# Reading an antibody interface on an SCP2 domain

The target is an SCP2 domain-containing protein from the Terrabacteria group of bacteria. The site examined here brings together a helical patch rich in basic residues, a loop with acidic residues in and near it, and a largely hydrophobic stretch at the C-terminus. The binder is an antibody Fv.

Target sequence: MSADVSRDAVSAEELHEALVEYVDKANASPRSKKTLASWTCRIHIQATDLPDAAFTFHVIKGIAQPIVQGLEGVPDLVVRGGSMDLAEIFWGDANPVSNYMQGAIKTQGRADDVMRLDAMAMFIFLGQ

Starting antibody: VH: QVQLQESGPGLVKPSQTLSLTCSFSGFSMDTEYVVVGWIRQPSGKGLEWLAYIDDEGYTTYNPSLKSRLTISKDTSKNQVSLKITSVTAADTAVYFCARKDLTYLAYWGQGTLVTVSS VL: DIQMTQSTSSLSASVGDRVTITCRASQRVRKNLAWYQQKPGKAVKLLIYYIDTLQSGVPSRFSGSGSGTDYTLTISSLQQEDFATYFCQQSRKKPLTFGQGTKLEIK

Predicted starting complex, target first:
């Protein structure tokens, strides 16, 4: 079978790899670590178009923890969106502020945590 | 509207230090998350990224040139500066400054030619 | 470092032609690819970012495509003002790198 993956979706494994790479980039960004040093947040990330694509992204005092497959613990923030929309944010292929404003990504939690998640992406990708 | 303008010496002798200044308007490194950088182009050749500096002063340098480069900013003057030490003829180029938006260089200056010659 | 290769250094074309300019990355850059237009003595102009998103004010005759390591810029109906040099650029990994450029000339 040809592996012509849909242009409008990614696989759960591809999204997992995007998140693993994003964790590495966050922890390699001195600006992200310093600016977010007081931030602790457990984030559940759920792809609405893929039944097996749910992850836990936990930040402890500005340090991104290894991605957990599945929904671990009680989240401070829940992030839902299509698998491609989520992957594009974590790849740096989309401006997270624009996606928030367009409603492509839905969030449930405190606005301060959303702002910090967006800031992390900005610090990573402006420095890249 | 965002504008950037480079200024430089035009002519520099070998072994001297080349100093460049980028003056910009339409944004401020005082109140915005921004990155300003330098790119050069030798005559008839491709573009080469040199350095970035962000609004909080974090710097990033092209590794192949990093021992000779210093980027700095003066936030109150809306200026970013670049120094290149120990110049040779290989440093003859048009020098551009640009503002980076996220992962792309959205706004550029018109460039300034620097010639390294005796 | 990720090397960006534009194998064609010069193209000749006439007004009204459809023109395709290509760029290859030495490793995957996903959507961290932009296209720039350069004319002598002018500020460089961003045309396209994220592979296929047009910068504000860029005419719709410009389009981008690609995935993985192979990327293209297409001008669907060439205009007089489009004769320039075009560069691709990756920002997937530091250092930021550019293709060597493709000069589009009047035939």
């Amino acid at each position: 079978m040809s592996a012509d993956v849909s242009r409008d979706a990614v696989s759960a494994e591809e999204l997992h790899e995007a998140l693993v790479e994003y964790v590495d980039k966050a922890n390699a960004s001195p600006r992200s670590k310093k600016t977010l040093a007081s931030w602790t947040c457990r984030i559940h990330i759920q792809a609405t178009d893929l039944p097996d694509a749910a992850f836990t992204f936990h930040v402890i005092k500005g340090i991104a923890q290894p991605i957990v497959q599945g929904l671990e613990g009680v989240p401070d923030l829940v992030v839902r969106g299509g698998s491609m929309d989520l992957a594009e944010i974590f790849w740096g292929d989309a401006n997270p502020v624009s996606n928030y404003m367009q409603g492509a990504i839905k969030t449930q939690g405190r606005a301060d945590d959303v702002m910090r998640l967006d800031a992390m992406a900005m610090f990573i990708f402006l420095g890249q | 509207q965002v504008q950037l303008q480079e200024s430089g010496p035009g002519l520099v002798k070998p072994s001297q230090t080349l100093s460049l200044t980028c003056s910009f308007s339409g944004f401020s490194m005082d109140t915005e998350y921004v990155v300003v950088g330098w790119i050069r182009q030798p005559s008839g050749k491709g573009l080469e990224w040199l350095a970035y500096i962000d609004d909080e002063g974090y710097t990033t340098y092209n590794p192949s040139l990093k021992s000779r480069l210093t980027i700095s900013k003066d936030t109150s003057k809306n200026q970013v500066s670049l120094k290149i030490t120990s110049v040779t003829a290989a440093d003859t180029a048009v020098y551009f400054c640009a503002r980076k938006d996220l992962t792309y260089l959205a706004y550029w200056g018109q460039g300034t030619l620097v010639t390294v010659s005796s | 470092d990720i090397q960006m290769t534009q194998s064609t250094s010069s193209l000749s074309a006439s007004v009204g032609d459809r023109v395709t300019i290509t760029c290859r990355a030495s490793q995957r850059v996903r959507k961290n690819l932009a296209w720039y237009q350069q004319k002598p003595g002018k500020a460089v102009k961003l045309l396209i970012y994220y592979i296929d998103t047009l910068q504000s004010g860029v005419p719709s005759r410009f389009s981008g495509s690609g995935s993985g390591t192979d990327y293209t810029l297409t001008i669907s109906s060439l205009q007089q003002e489009d004769f320039a040099t075009y560069f691709c650029q990756q920002s997937r990994k530091k250092p930021l790198t550019f293709g060597q450029g493709t000069k589009l000339e009047i035939k």

Residues are numbered sequentially along each chain, without an antibody numbering scheme. On the target, the basic patch includes Arg31 and Lys34, the loop runs from Gly92 to Pro96, and the C-terminal stretch runs from Ala119 to Gln128.

Every structure and outcome below is a computed prediction, with no affinity measurement behind it. Each mutant is made from the best design so far and compared with it.

## CDR-L1 and the target's loop

What does light-chain N32H do? Asn32 hydrogen-bonds to the backbone of target Gly92, and to target Asp93 through both its side chain and its backbone.

Prediction: The mutation is expected to be neutral, so the starting design stays. His32 hydrogen-bonds to target Asp93, Gln128 and the backbone of Trp91 and Gly92, and rests against Gly92 and Phe125. Heavy-chain Tyr33 also picks up target Met122. The added contacts may only repay the cost of taking a polar ring out of water.

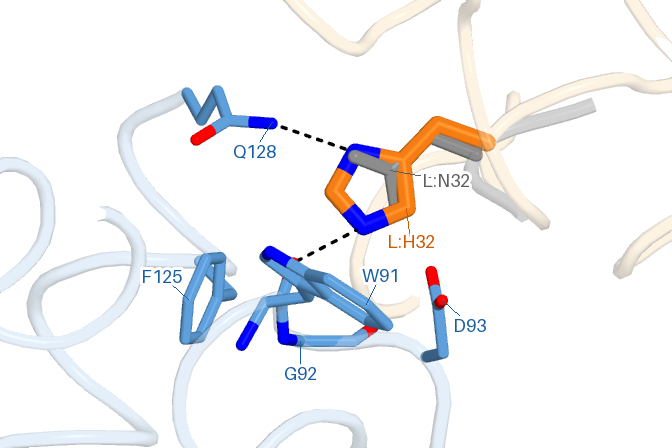
Light-chain N32H, with the old side chain in gray, the new one in orange, and target Trp91, Gly92, Asp93, Phe125 and Gln128 in blue. Each close-up shows one of several predicted models, with close polar atoms joined by dashes; the discussion ignores those that don't recur across predictions.

And light-chain N32L? Leucine is close to asparagine in size, but its side chain cannot form Asn32's hydrogen bonds to target Gly92 and Asp93.

Prediction: Leucine is expected to help, and it is carried forward. Leu32 simply lies against target Gly92. Nearby, light-chain Arg30 and Arg92 form salt bridges with target Asp93, and Arg92 also bonds to the backbone of target Trp91 while giving up its salt bridge to target Glu21. A nonpolar residue may fit well over the glycine while leaving the aspartate to charged partners.

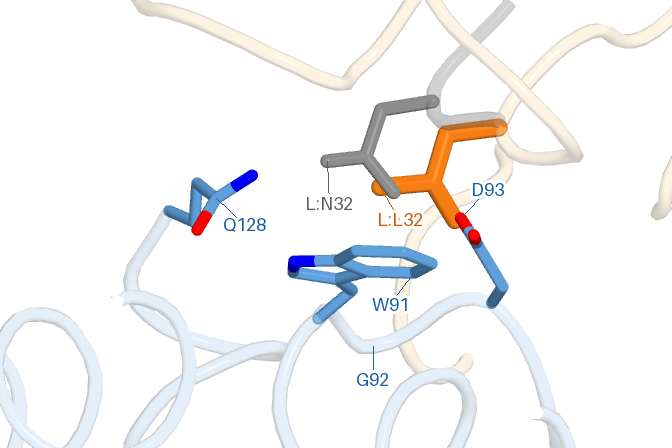
Light-chain N32L beside target Trp91, Gly92, Asp93 and Gln128.

Does the kind of positive charge matter in light-chain K31R? Lys31 touches target Glu88 and Asp93, with a salt bridge to the first and a hydrogen bond from its backbone to the second.

Prediction: The swap is predicted to be tolerated without an advantage, and lysine stays. The new arginine keeps only a packing contact with target Asp93, and light-chain Arg30 trades its salt bridge to that residue for packing. This suggests that the bridge to target Glu88 is dispensable.

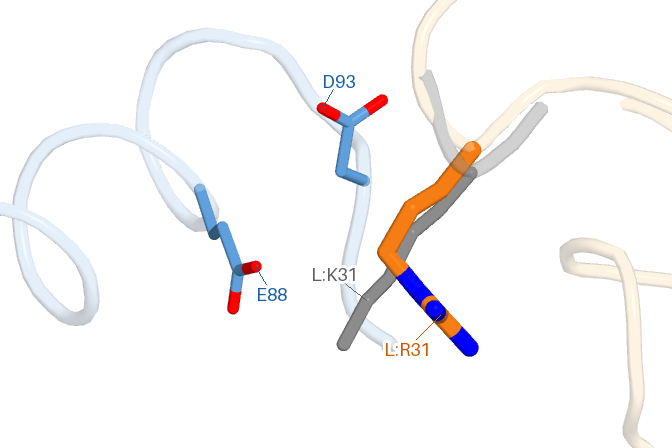
Light-chain K31R with target Glu88 and Asp93.

## The heavy chain against the helices

What happens when heavy-chain Y58F removes a hydroxyl? In the best design so far, this CDR-H2 tyrosine leans on target Pro30 and Arg31.

Prediction: The change is predicted to stabilize the complex, and Phe58 is kept. Its ring retains those contacts and reaches target Lys34, while light-chain Arg30 settles against target Asp93. Proline and the long stems of arginine and lysine offer a hydrocarbon surface, which probably suits the less polar ring.

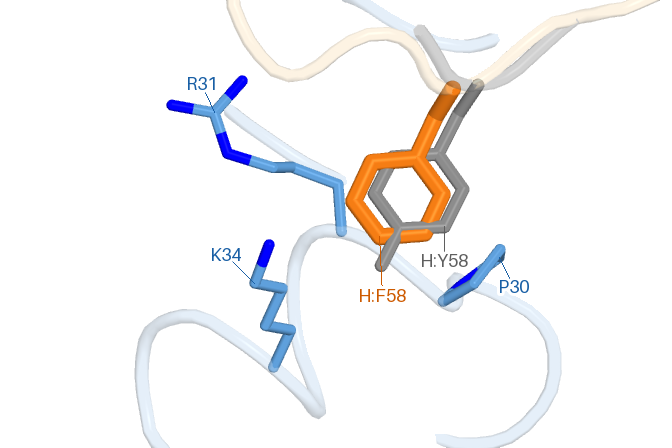
Heavy-chain Y58F next to target Pro30, Arg31 and Lys34.

How does heavy-chain V35T fare? Val35, in CDR-H1, sits against target Leu126. Threonine has nearly the same shape, with a hydroxyl in place of a methyl.

Prediction: The predicted effect is strongly negative, and valine stays. The mutant cannot be placed reliably on the target, so its contacts are unknown. One plausible cause is that the hydroxyl would be buried beside a leucine that offers it no hydrogen bond.

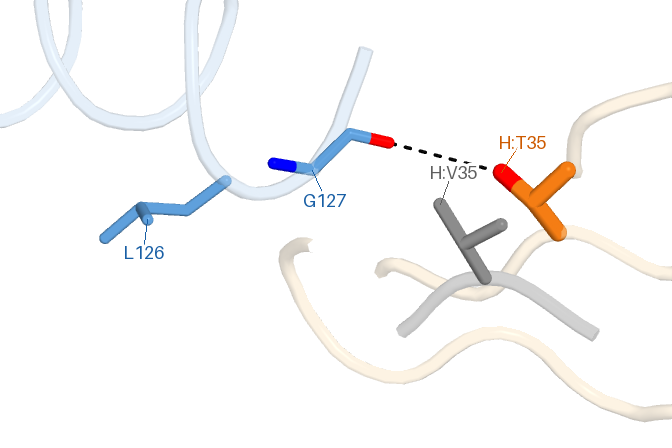
Heavy-chain V35T near target Leu126 and Gly127.

## Around target Asp93, Arg31 and Gln128

With heavy-chain Phe58 in place, what comes of light-chain L32N? This returns the original asparagine to a position where leucine touches only target Gly92.

Prediction: Going back is expected to hurt, so Leu32 remains. The hydrogen bonds to target Gly92 and Asp93 reappear, and light-chain Arg30 loses its packing against Asp93. Leucine is thus favored in both backgrounds, perhaps because asparagine's bonds here are worth little more than those it makes with water.

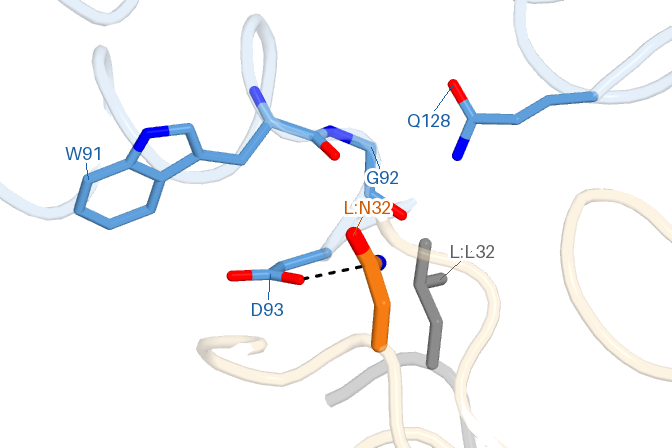
Light-chain L32N among target Trp91, Gly92, Asp93 and Gln128.

What about heavy-chain D54T? Asp54, in CDR-H2, forms a salt bridge with target Arg31, and threonine carries no charge.

Prediction: This mutation is predicted to be severely damaging and is dropped. No dependable model of the complex emerges. Loss of the salt bridge is the likely cause, which would mean that the neighboring heavy-chain acids, Asp55 and Glu56, cannot stand in for Asp54.

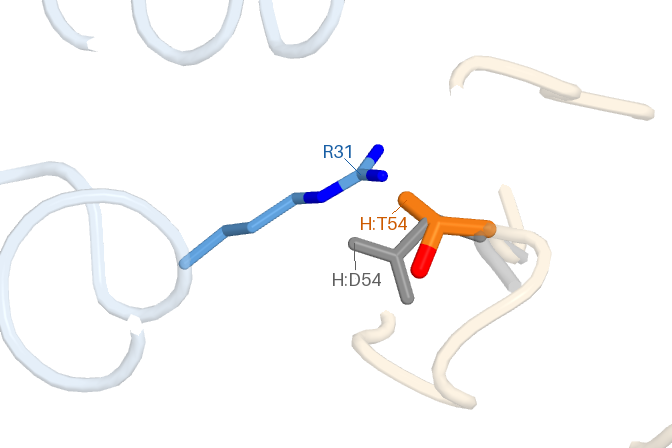
Heavy-chain D54T and target Arg31.

What does a larger side chain do in light-chain L96Y? Leu96, in CDR-L3, only grazes target Gln128.

Prediction: Tyrosine is predicted to destabilize the complex greatly, and leucine is retained. The binding arrangement becomes too uncertain for contacts to explain the result. This part of an antibody usually lies near the junction of the two variable domains, so a bulky ring might disturb their fit or crowd the target's C-terminus.

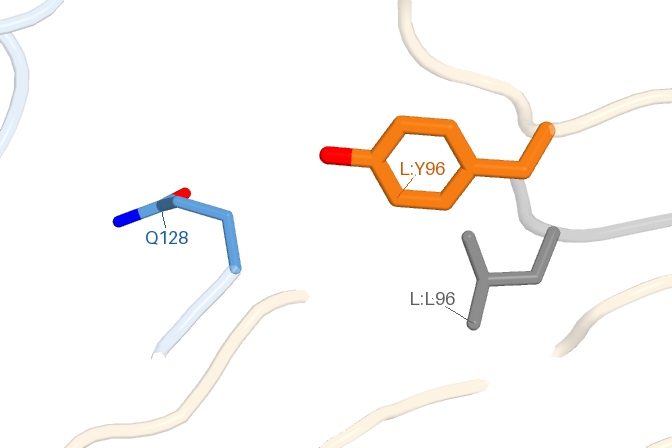
Light-chain L96Y alongside target Gln128.

## The C-terminal stretch and the neighboring loop

How does heavy-chain V35I compare? It keeps the residue facing target Leu126 hydrophobic and adds one carbon.

Prediction: Isoleucine is predicted to be deleterious, though less so than threonine, and Val35 stays. Ile35 still meets target Leu126, but the backbones of light-chain Ser91 and Arg92 lose their hydrogen bonds to target Gln128. The extra bulk may nudge the target's tail aside. Together, the two mutants suggest that this position needs to be both small and nonpolar.

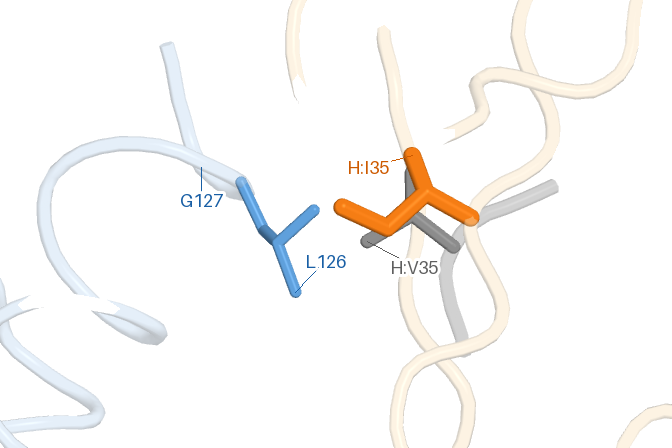
Heavy-chain V35I with target Leu126 and Gly127.

What follows from light-chain Y50Q? The ring of Tyr50, in CDR-L2, lies along target Asp93 and Ala94.

Prediction: The predicted effect is negative, so tyrosine is kept. Gln50 replaces that packing with a hydrogen bond to the backbone of target Asp93. Elsewhere, the backbone of light-chain Arg92 bonds to target Lys25, and light-chain Leu96 closes in on target Gln128. These gains apparently fall short of what a broad ring over the loop provides.

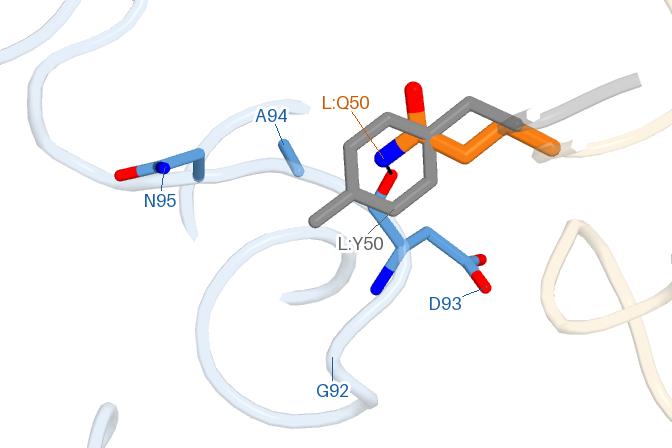
Light-chain Y50Q by target Gly92, Asp93, Ala94 and Asn95.

What does a larger side chain do in heavy-chain L102Y? Leu102, in CDR-H3, contacts Asn95 in the target's loop and Met122 in its C-terminal helix.

Prediction: Tyrosine is predicted to be advantageous, and this mutant becomes the best design so far. Tyr102 keeps those partners and adds target Pro96 and Phe125. Heavy-chain Lys100 now presses on target Leu126, while light-chain Arg30 loses its packing against target Asp93. The ring probably fills the space between loop and helix more completely, and proline and phenylalanine are both good partners for an aromatic.

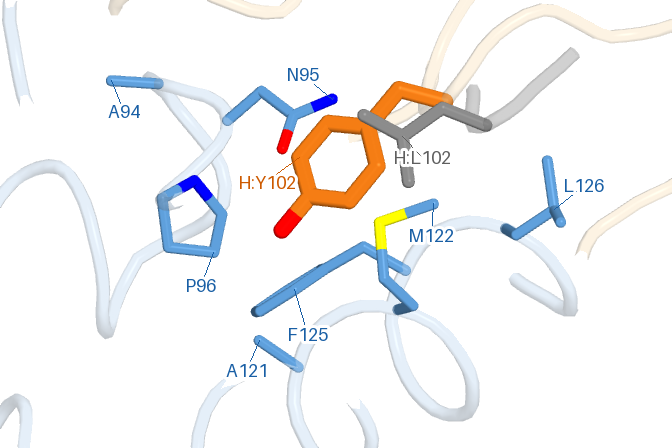
Heavy-chain L102Y amid target residues including Asn95, Pro96, Met122 and Phe125.

Does removing a charge with light-chain K94N change anything? Lys94, in CDR-L3, rests against target Gln128.

Prediction: The mutation is predicted to be neutral and is not adopted. Asn94 makes the same contact, which suggests that neither lysine's length nor its charge is needed for it.

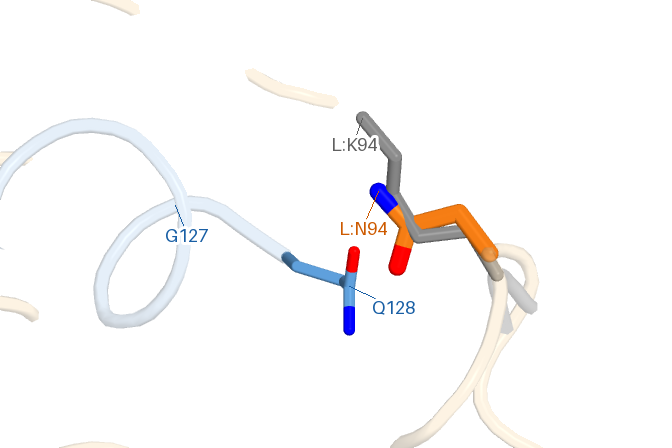
Light-chain K94N near target Gly127 and Gln128.

## CDR-H2 and CDR-L1 at the charged patches

How does the basic patch respond to heavy-chain F58E? Phe58 covers target Pro30, Arg31 and Lys34, and glutamate exchanges its ring for a complementary charge.

Prediction: The exchange is expected to hurt, and phenylalanine stays. Glu58 forms a salt bridge with target Lys34 and still touches Arg31, but the packing against Pro30 and Lys34 is gone. The ion pair seems to be worth less than the nonpolar contact it replaces.

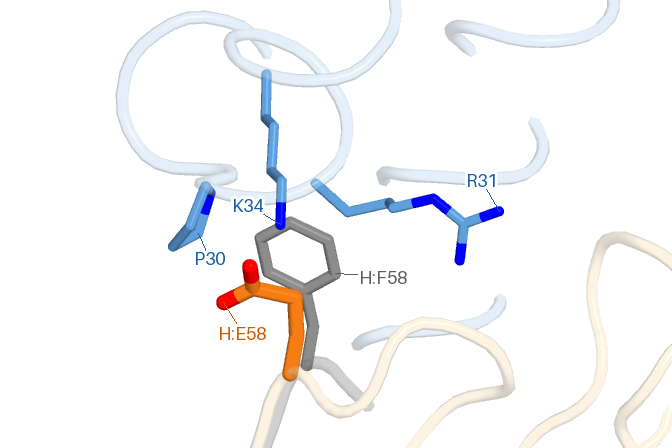
Heavy-chain F58E facing target Pro30, Arg31 and Lys34.

What is the effect of light-chain R30S? Arg30, in CDR-L1, lies against target Trp91 and forms a salt bridge with target Asp93.

Prediction: Serine is predicted to destabilize the complex, so arginine is retained. Ser30 still touches target Trp91 and hydrogen-bonds to Asp93. The partners are unchanged, but a short, neutral side chain is probably a poorer match for this acidic region.

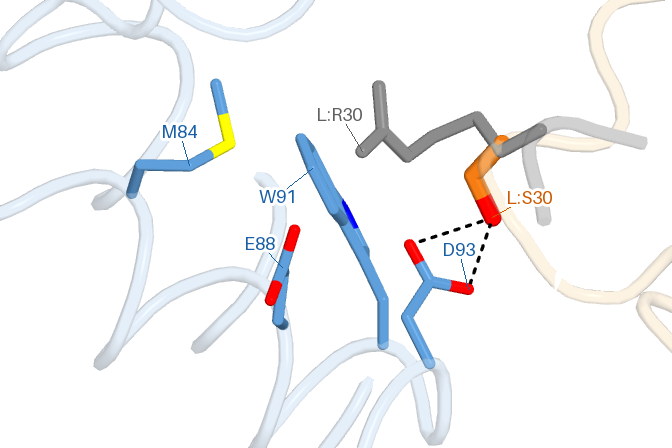
Light-chain R30S with target Met84, Glu88, Trp91 and Asp93.

What if heavy-chain E56G removes a side chain altogether? In the best design so far, Glu56 of CDR-H2 touches target Arg31 without forming a salt bridge.

Prediction: Glycine is expected to make little difference, and Glu56 stays. Gly56 only brushes target Arg31. The glutamate may be expendable because heavy-chain Asp54 and Asp55 already pair with that arginine.

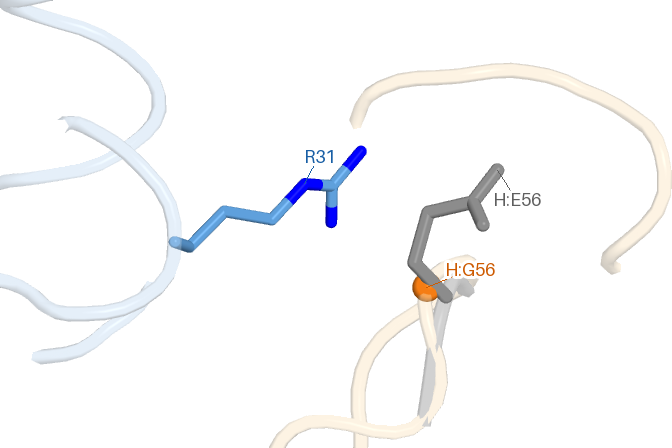
Heavy-chain E56G beside target Arg31.

How does a shorter acid fare in heavy-chain F58D? It again replaces the ring that spans target Pro30, Arg31 and Lys34.

Prediction: Aspartate is predicted to be deleterious, leaving Phe58 in place. Asp58 forms a salt bridge with target Lys34 but keeps none of the ring's packing, although heavy-chain Tyr33 gains contact with target Arg31. As with glutamate, charge appears unable to make up for the lost nonpolar surface.

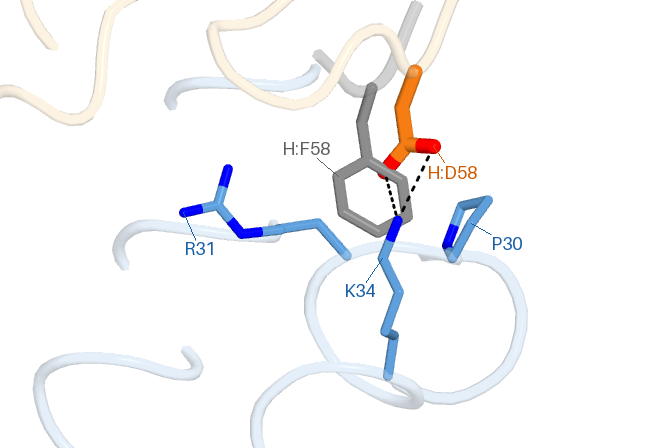
Heavy-chain F58D opposite target Pro30, Arg31 and Lys34.

## The whole interface

The best design overall combines heavy-chain Y58F/L102Y with light-chain N32L. It is predicted to be far better than the starting antibody, with moderate confidence in the modelled interface.

Final antibody: VH: QVQLQESGPGLVKPSQTLSLTCSFSGFSMDTEYVVVGWIRQPSGKGLEWLAYIDDEGFTTYNPSLKSRLTISKDTSKNQVSLKITSVTAADTAVYFCARKDYTYLAYWGQGTLVTVSS VL: DIQMTQSTSSLSASVGDRVTITCRASQRVRKLLAWYQQKPGKAVKLLIYYIDTLQSGVPSRFSGSGSGTDYTLTISSLQQEDFATYFCQQSRKKPLTFGQGTKLEIK

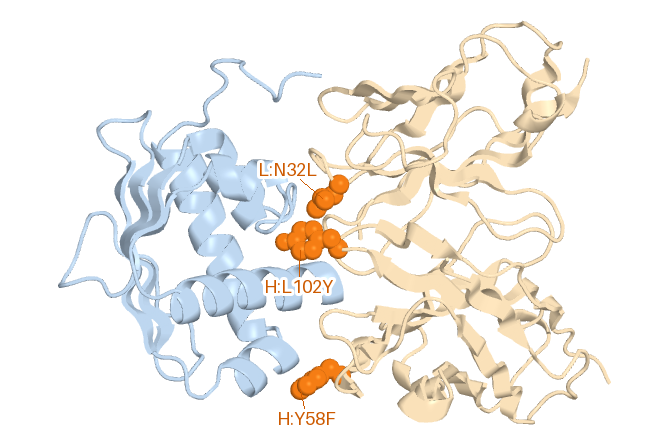
The final complex, with the target in pale blue, the antibody in pale orange and the side chains that differ from the start as orange spheres.

At the target's C-terminal stretch, the predictions favor closely fitted packing: a small, nonpolar valine at heavy-chain 35 against target Leu126, and a tyrosine at heavy-chain 102 spanning target Asn95, Pro96, Met122 and Phe125. Heavy-chain Lys100 and the backbones of light-chain Ser91 and Arg92 hydrogen-bond to the target's tail in the model, though no mutation tests them directly.

At the basic patch, they favor an aspartate at heavy-chain 54 to pair with target Arg31, and a nonpolar ring at heavy-chain 58. Along the target's loop, they favor leucine at light-chain 32 over Gly92, with an aromatic at light-chain 50 and a positive charge at light-chain 30 beside target Asp93. Heavy-chain 56 and light-chain 31 and 94 look more forgiving, at least for the substitutions tried.

The changes to avoid, according to the predictions, are polarity or extra bulk at heavy-chain 35, loss of the acid at heavy-chain 54, and a large ring at light-chain 96. They also argue against giving up packing at heavy-chain 58 or light-chain 32 or 50 in return for a salt bridge or hydrogen bond.